Reading a nanobody interface on a nuclear receptor protein

A lysine on one of the target's helices is the landmark of this site: the starting nanobody meets it with a backbone hydrogen bond and with hydrophobic side chains from CDR1 and CDR2. The target is a nuclear receptor domain-containing protein from Strongyloidea, possibly just one domain of it.

Target sequence: MNRSSPATMNIITAAELKNEDHRCLVCGAQATGFHFDAQSCSACAAFFRRTVSLKKKFICIANRSDCQVHYTMHQICRACRFEKCLKAGMNRDGMCS

Starting nanobody: QVKLEESGGGLVQAGGSLRLSCAASERSDDYVATAWFRQAPGAEREFVAVIYFLGGRTYYADSVKGRFTISRDNAKVTVYLQMNNLKREDTAVYFCAVRRLIRDDGSLYTEWYWGQGTQVTVSS

A model of the two together, with the target as the first chain:
Amino acid sequence: MNRSSPATMNIITAAELKNEDHRCLVCGAQATGFHFDAQSCSACAAFFRRTVSLKKKFICIANRSDCQVHYTMHQICRACRFEKCLKAGMNRDGMCS
Amino acid sequence: QVKLEESGGGLVQAGGSLRLSCAASERSDDYVATAWFRQAPGAEREFVAVIYFLGGRTYYADSVKGRFTISRDNAKVTVYLQMNNLKREDTAVYFCAVRRLIRDDGSLYTEWYWGQGTQVTVSS
């Protein structure tokens, strides 16, 4: 069957990366493409991949799950970063499942 | 438990238009995406369109690009599928599905929740 559905990841080309509108939906850094079905930077994509692959669990230090997640921060809450990865639409299994 | 109510299906002539609606039973900040799928008689369920809550991004199956538009009412948890220039091959039961964030003792993941479906029949 056709696996080239909209769940297929697309790399943002140089022509499509025209300005700062191509920001990572998770942390606001420059996006490097679509990773796991979400416009994101490579760092957040790698973080998501590791978290899912290693089945990591994080607890939000503030215990409210509302920490700001932004690439300029010295320290980013891992629980809130992962939550934002999921809310951005990152999907380990793709649209077919 | 999330309940989804689809509406707007029915019989339409080829070349015509329909607008489907999908309303969730409750508001939630945990919704990630709403999608439409369809299943024709004797076929596998197939993806039609999706809209993501964060960023508002949309994606479409190749077979419906340029004809179908998915949109969301920001004041309500209602998602629409505008279907234009309908063809006989668009005849199917259309299912709304919501992808929801699940929190379970430190684990985070997502699951899809499905509506009951609404029939769309394109004649002639």

All structures and binding effects here are computed, and none is measured in a laboratory. Numbering is sequential along each chain, without an antibody numbering scheme. Each round is compared with the reference, meaning the best design so far, and every edit is to the binder.

Round 1. Q: Would leucine 108 to alanine likely compromise the binder's hold on the target? A: Unlikely; the hold is predicted to tighten, and this variant becomes the reference. In CDR3, Leu108 rests against the target's helical Phe82, Glu83 and Leu86, whereas alanine reaches only Phe82. The smaller side chain may let the binder settle differently: its Arg103 gains a hydrogen bond to target Ser65, and its Leu54 reaches target Leu25. Some contacts go, including the bond from binder Arg99 to the target's Gly89 backbone.

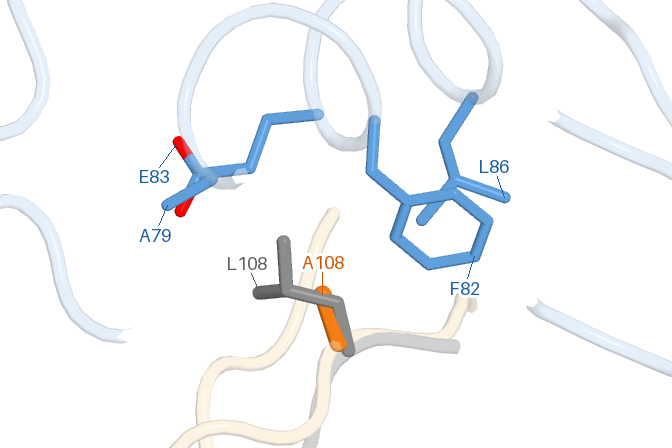
Leucine 108 to alanine beside target Phe82, Glu83 and Leu86, with the old side chain gray, the new one orange and target residues blue. The close-ups each come from a single predicted structure, whose polar contacts are dashed; only those that persist from model to model count as bonds in the text.

Round 2. Q: Up, down or flat: how does valine 32 to tyrosine affect binding? A: Sharply down in the prediction. Val32, in CDR1, lies against target Leu86 and Lys87. With tyrosine, the binder has no reliable modelled placement, so there are no new contacts to read. A large ring with a polar tip may not fit where a compact hydrophobic group does.

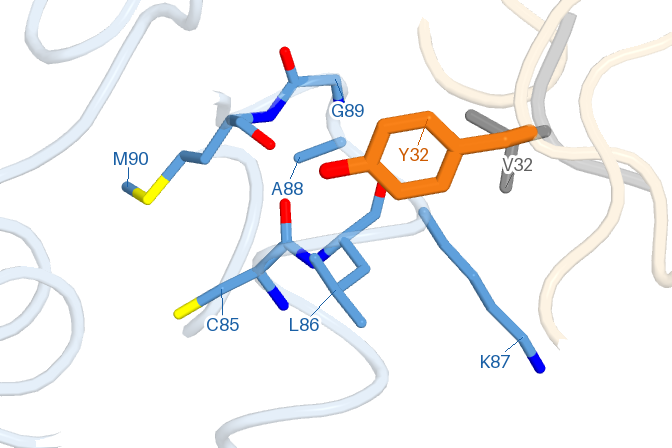
Valine 32 to tyrosine, overlaid on the reference pose near target Leu86 and Lys87.

Round 3. Q: What is the net effect on binding of arginine 100 to leucine? A: Essentially none is predicted, so the reference stays. Neither side chain at this CDR3 position keeps in touch with the target, which probably explains why losing the charge matters little. Elsewhere, binder Asp30 gains a salt bridge to target Lys87, while binder Tyr59 leaves target Met95.

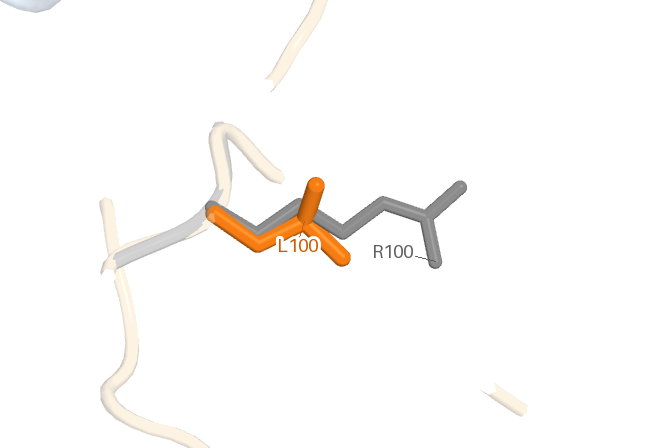
Arginine 100 to leucine, with no target residue near enough to draw.

Round 4. Q: Should I prioritize leucine 101 to tyrosine when choosing binders to make? A: No; predicted binding falls steeply. Leu101, in CDR3, lies on the target helix at Glu83 and Leu86, and the tyrosine variant cannot be placed with confidence. One possibility is that its hydroxyl adds length and a need for a hydrogen-bond partner that this spot cannot accommodate.

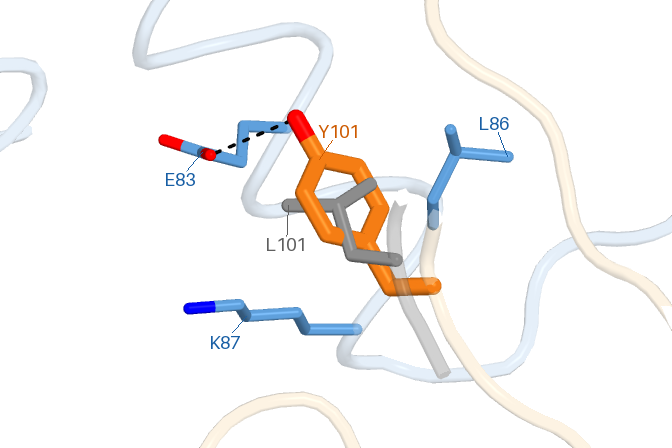
Leucine 101 to tyrosine beside target Glu83, Leu86 and Lys87.

Round 5. Q: Would glycine 106 to lysine be a step backward? A: Yes, modelled binding worsens. Gly106, in CDR3, makes a backbone-to-backbone hydrogen bond with Phe58 in a target loop. Lysine loses that bond and merely grazes target Lys57, and binder Arg103 lets go of target Ser65. New contacts from binder Val50 and Arg99 do not compensate. Glycine's flexibility may permit the close backbone approach, while a positive charge is a poor neighbor for Lys57.

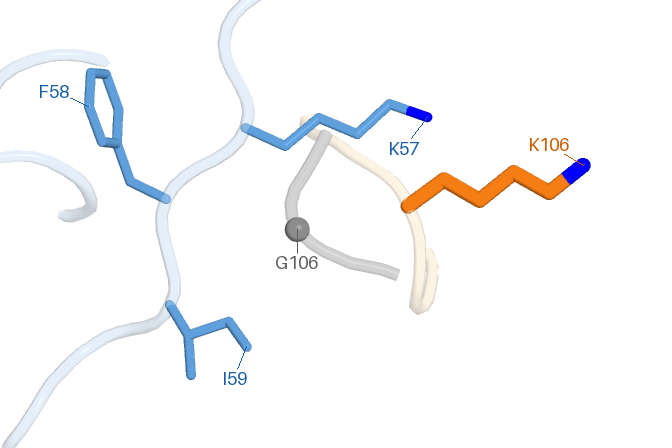
Glycine 106 to lysine beside target Lys57, Phe58 and Ile59.

Round 6. Q: Would leucine 54 to tryptophan, together with arginine 99 to threonine, likely compromise the hold? A: Yes, the predicted hold weakens greatly. In the reference, Leu54 of CDR2 nestles among target Leu25, Lys84, Lys87 and Ala88, while Arg99 of CDR3 only brushes target Asn91, Met95 and Ser97. The variant finds no dependable pose. Tryptophan could crowd the leucine's niche, but the effects of the paired edits cannot be separated.

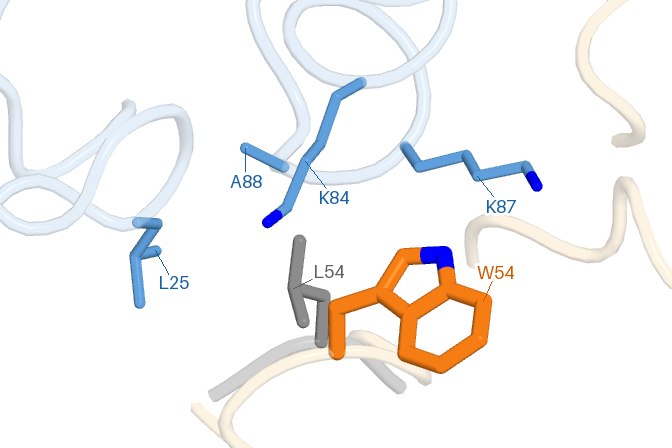
Leucine 54 to tryptophan, overlaid on the reference pose among target Leu25, Lys84, Lys87 and Ala88.

Round 7. Q: Up, down or flat: what do leucine 54 to glutamate and leucine 101 to phenylalanine do together? A: Predicted binding is about flat, and neither edit is kept. Glu54 gives up the leucine's packing and just skims target Lys87. Phe101 retains target Glu83 and Leu86 and adds Lys87. Binder Arg57 moves from target Phe34 to Leu25 and the Ala88 backbone, while binder Asp29 loses its bond to Lys87. Gains may offset losses. A ring evidently can fit at position 101, at least alongside Glu54, which hints that the hydroxyl is the trouble in round 4.

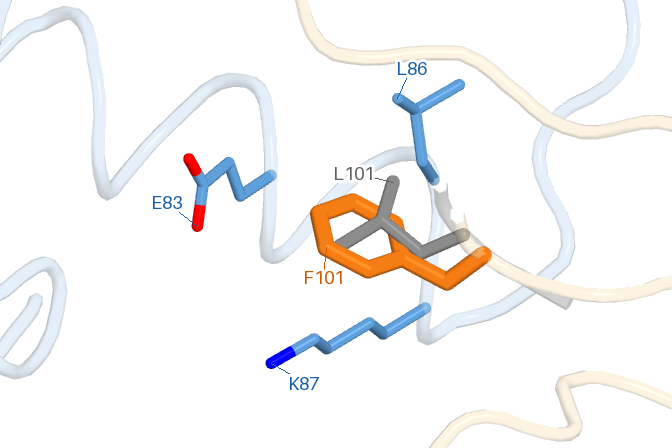
Leucine 101 to phenylalanine beside target Glu83, Leu86 and Lys87.

Round 8. Q: What is the net effect of tyrosine 52 to lysine? A: A large predicted loss in binding. Tyr52, in CDR2, leans on Gly89 in a target loop, and with lysine no convincing complex emerges. Burying a charge is costly without an opposite charge to pair with, and that may be the difficulty on this largely nonpolar patch.

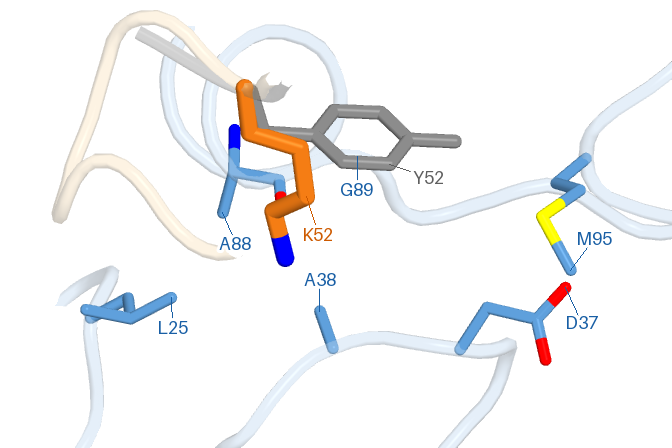
Tyrosine 52 to lysine, overlaid on the reference pose near target Ala88, Gly89 and Met95.

Round 9. Q: Should I prioritize tyrosine 52 to isoleucine? A: Yes; predicted binding rises, and this becomes the reference. Ile52 trades the tyrosine's contact with target Gly89 for one with Met95, whose flexible, greasy side chain plausibly suits a branched hydrocarbon. Binder Arg99 also packs against Met95. Binder Tyr59 leaves that methionine and takes over from binder Arg57 in hydrogen bonding to the target's Asp37 backbone.

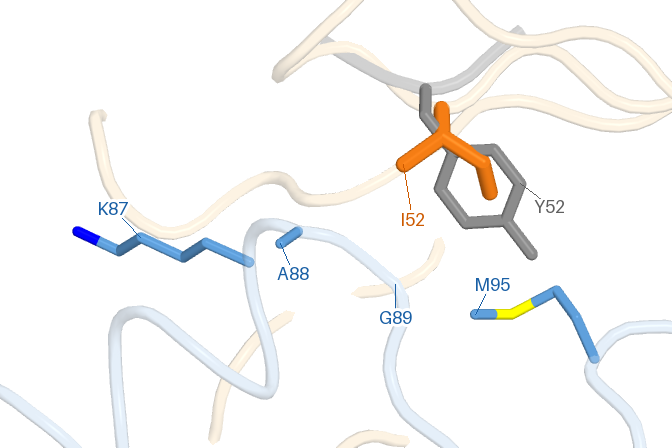
Tyrosine 52 to isoleucine beside target Gly89 and Met95.

Round 10. Q: Would glycine 55 to arginine, with threonine 110 to serine, be a step backward? A: Yes, a long one in the prediction. Gly55 of CDR2 lightly touches target Leu25, and Thr110 of CDR3 lightly touches target Leu86. The variant's position on the target is unresolved. Arginine may demand room that glycine does not, and serine lacks threonine's methyl group, but neither edit is tested alone.

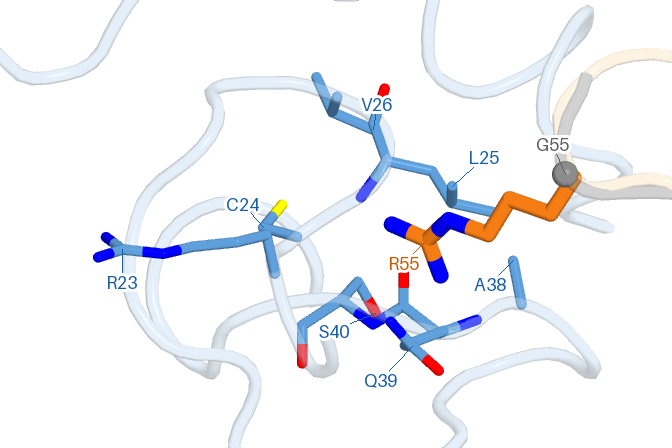
Glycine 55 to arginine, overlaid on the reference pose near target Cys24, Leu25 and Val26.

Round 11. Q: Would aspartate 104 to glutamate, with tyrosine 109 to arginine, likely compromise the hold? A: Unlikely; the modelled hold tightens, and both CDR3 edits join the reference. Position 104 has no lasting target contact with either side chain, and Arg109 only brushes target Leu86, as the tyrosine does. Binder Leu101 now reaches target Lys87 too. These contacts do little to explain the gain, and neither edit can claim it alone.

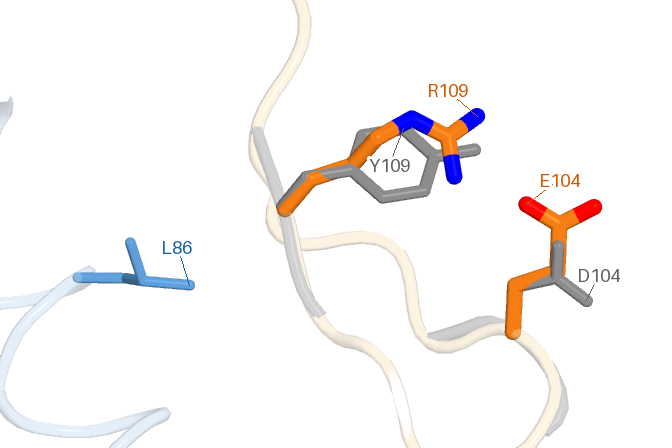
Tyrosine 109 to arginine and aspartate 104 to glutamate, shown with target Leu86.

Round 12. Q: Up, down or flat: how does alanine 108 to lysine affect binding? A: Far down, by prediction. Ala108 sits against target Phe82, but lysine holds no stable contact and the binder shifts. Binder Asp29, Arg57 and Tyr59 lose target Lys87, Phe34 and Asp37, respectively. Since alanine also outperforms leucine here, this spot seems to favor a small, uncharged side chain.

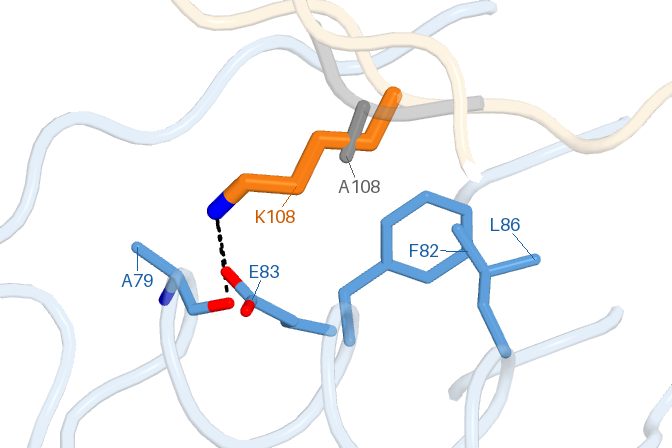
Alanine 108 to lysine beside target Phe82, Glu83 and Leu86.

Round 13. Q: What is the net effect of leucine 54 to phenylalanine? A: A large loss in computed binding. The ring keeps the leucine's contacts with target Leu25, Lys84 and Ala88 but misses Lys87, and the pose moves. Binder Asp29 also loses Lys87, and binder Arg103 loses target Ser65. A rigid ring may wedge the binder out of place. That reading fits the tryptophan pair in round 6, and the milder result of the pair containing flexible glutamate in round 7.

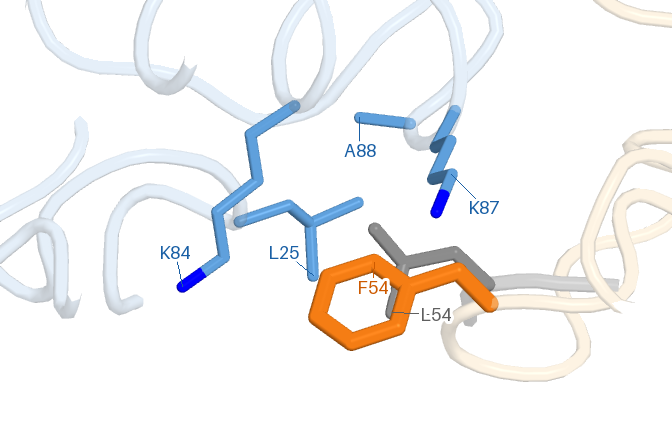
Leucine 54 to phenylalanine among target Leu25, Lys84, Lys87 and Ala88.

Round 14. Q: Should I prioritize arginine 103 to glutamine? A: No; binding is expected to drop sharply. Arg103, in CDR3, forms a salt bridge with target Glu83 and both packs against and hydrogen bonds to target Ser65, though it lies near the like charge of target Lys87. Glutamine hydrogen bonds to Ser65 and Glu83 but cannot form the salt bridge. The charge pairing appears to be worth more than relief from the nearby repulsion.

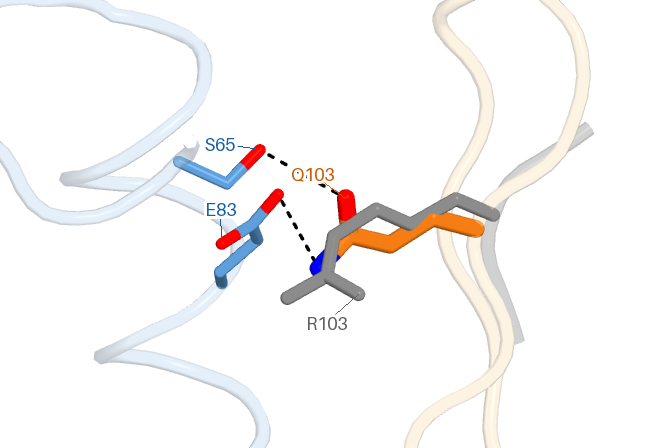
Arginine 103 to glutamine beside target Ser65 and Glu83.

Round 15. Q: Would isoleucine 52 to serine be a step backward? A: Yes, predicted binding is much worse. Ile52 presses on target Met95, whereas the short, polar serine has no persistent target contact. Binder Leu54 also loses target Lys84, and binder Arg103 loses its bond to target Ser65. Taken with the tyrosine and lysine results, this suggests the position needs a medium-sized hydrophobic group.

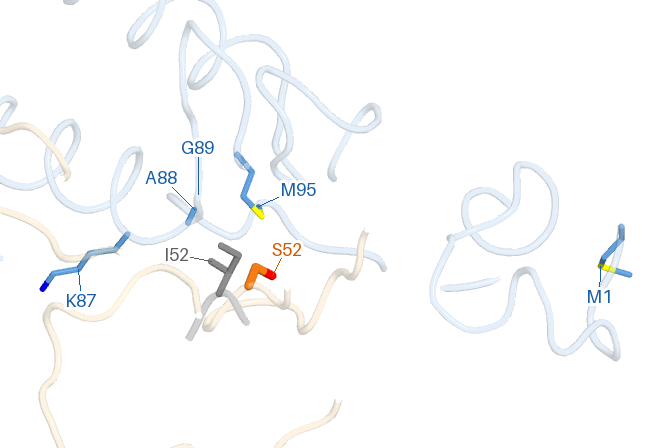
Isoleucine 52 to serine near target Gly89 and Met95.

Round 16. Q: Would valine 32 to glutamate likely compromise the hold? A: Yes, severely in the model. Val32 packs against target Lys87, and the glutamate variant has no trustworthy pose. An acid beside a lysine looks attractive, but valine probably uses the lysine's hydrocarbon stem, where a charge would be unwelcome. Tyrosine's result in round 2 also fits a need for something compact and nonpolar.

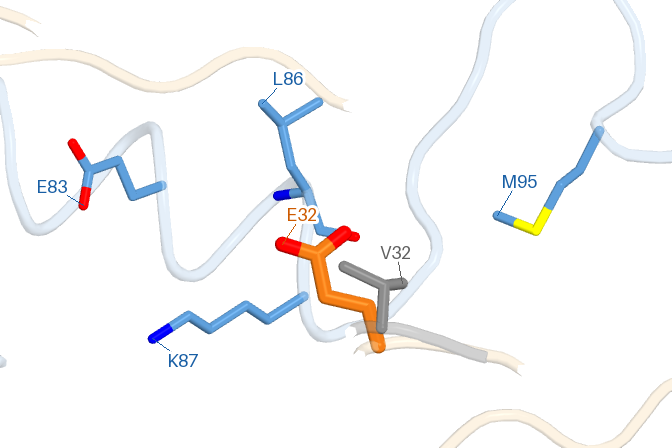
Valine 32 to glutamate, overlaid on the reference pose near target Leu86 and Lys87.

The best design overall is the reference from round 11. It carries leucine 108 to alanine, tyrosine 52 to isoleucine, aspartate 104 to glutamate and tyrosine 109 to arginine. Its predicted binding is far better than that of the starting design, and its interface is modelled with confidence.

Final nanobody: QVKLEESGGGLVQAGGSLRLSCAASERSDDYVATAWFRQAPGAEREFVAVIIFLGGRTYYADSVKGRFTISRDNAKVTVYLQMNNLKREDTAVYFCAVRRLIREDGSARTEWYWGQGTQVTVSS

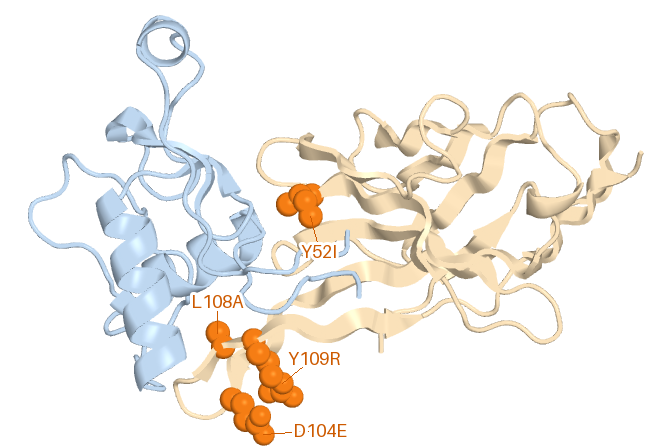
The whole final complex, with the target pale blue, the binder pale orange and the side chains that differ from the start as orange spheres.

Along the target helix from Phe82 to Ala88, the predictions favor modest nonpolar side chains on the binder: valine at 32 against Lys87, leucine at 54 between the helix and Leu25, leucine at 101 across Glu83, Leu86 and Lys87, and alanine at 108 against Phe82. They also favor a positive arginine at 103 for target Glu83 and Ser65, and glycine at 106 for backbone pairing with target Phe58.

At target Met95, isoleucine is the preferred residue at binder position 52. Binder Trp112 covers target Met95 and Cys96, with framework Phe37, Phe47 and Val50 also on Cys96, although no edit tests these residues. Binder Glu104 and Arg109 are favored as a pair, for unclear reasons.

The predictions argue against rings at binder position 54, tyrosine or glutamate at 32, lysine or serine at 52, tyrosine at 101, lysine at 106 or 108, and giving up the positive charge at 103.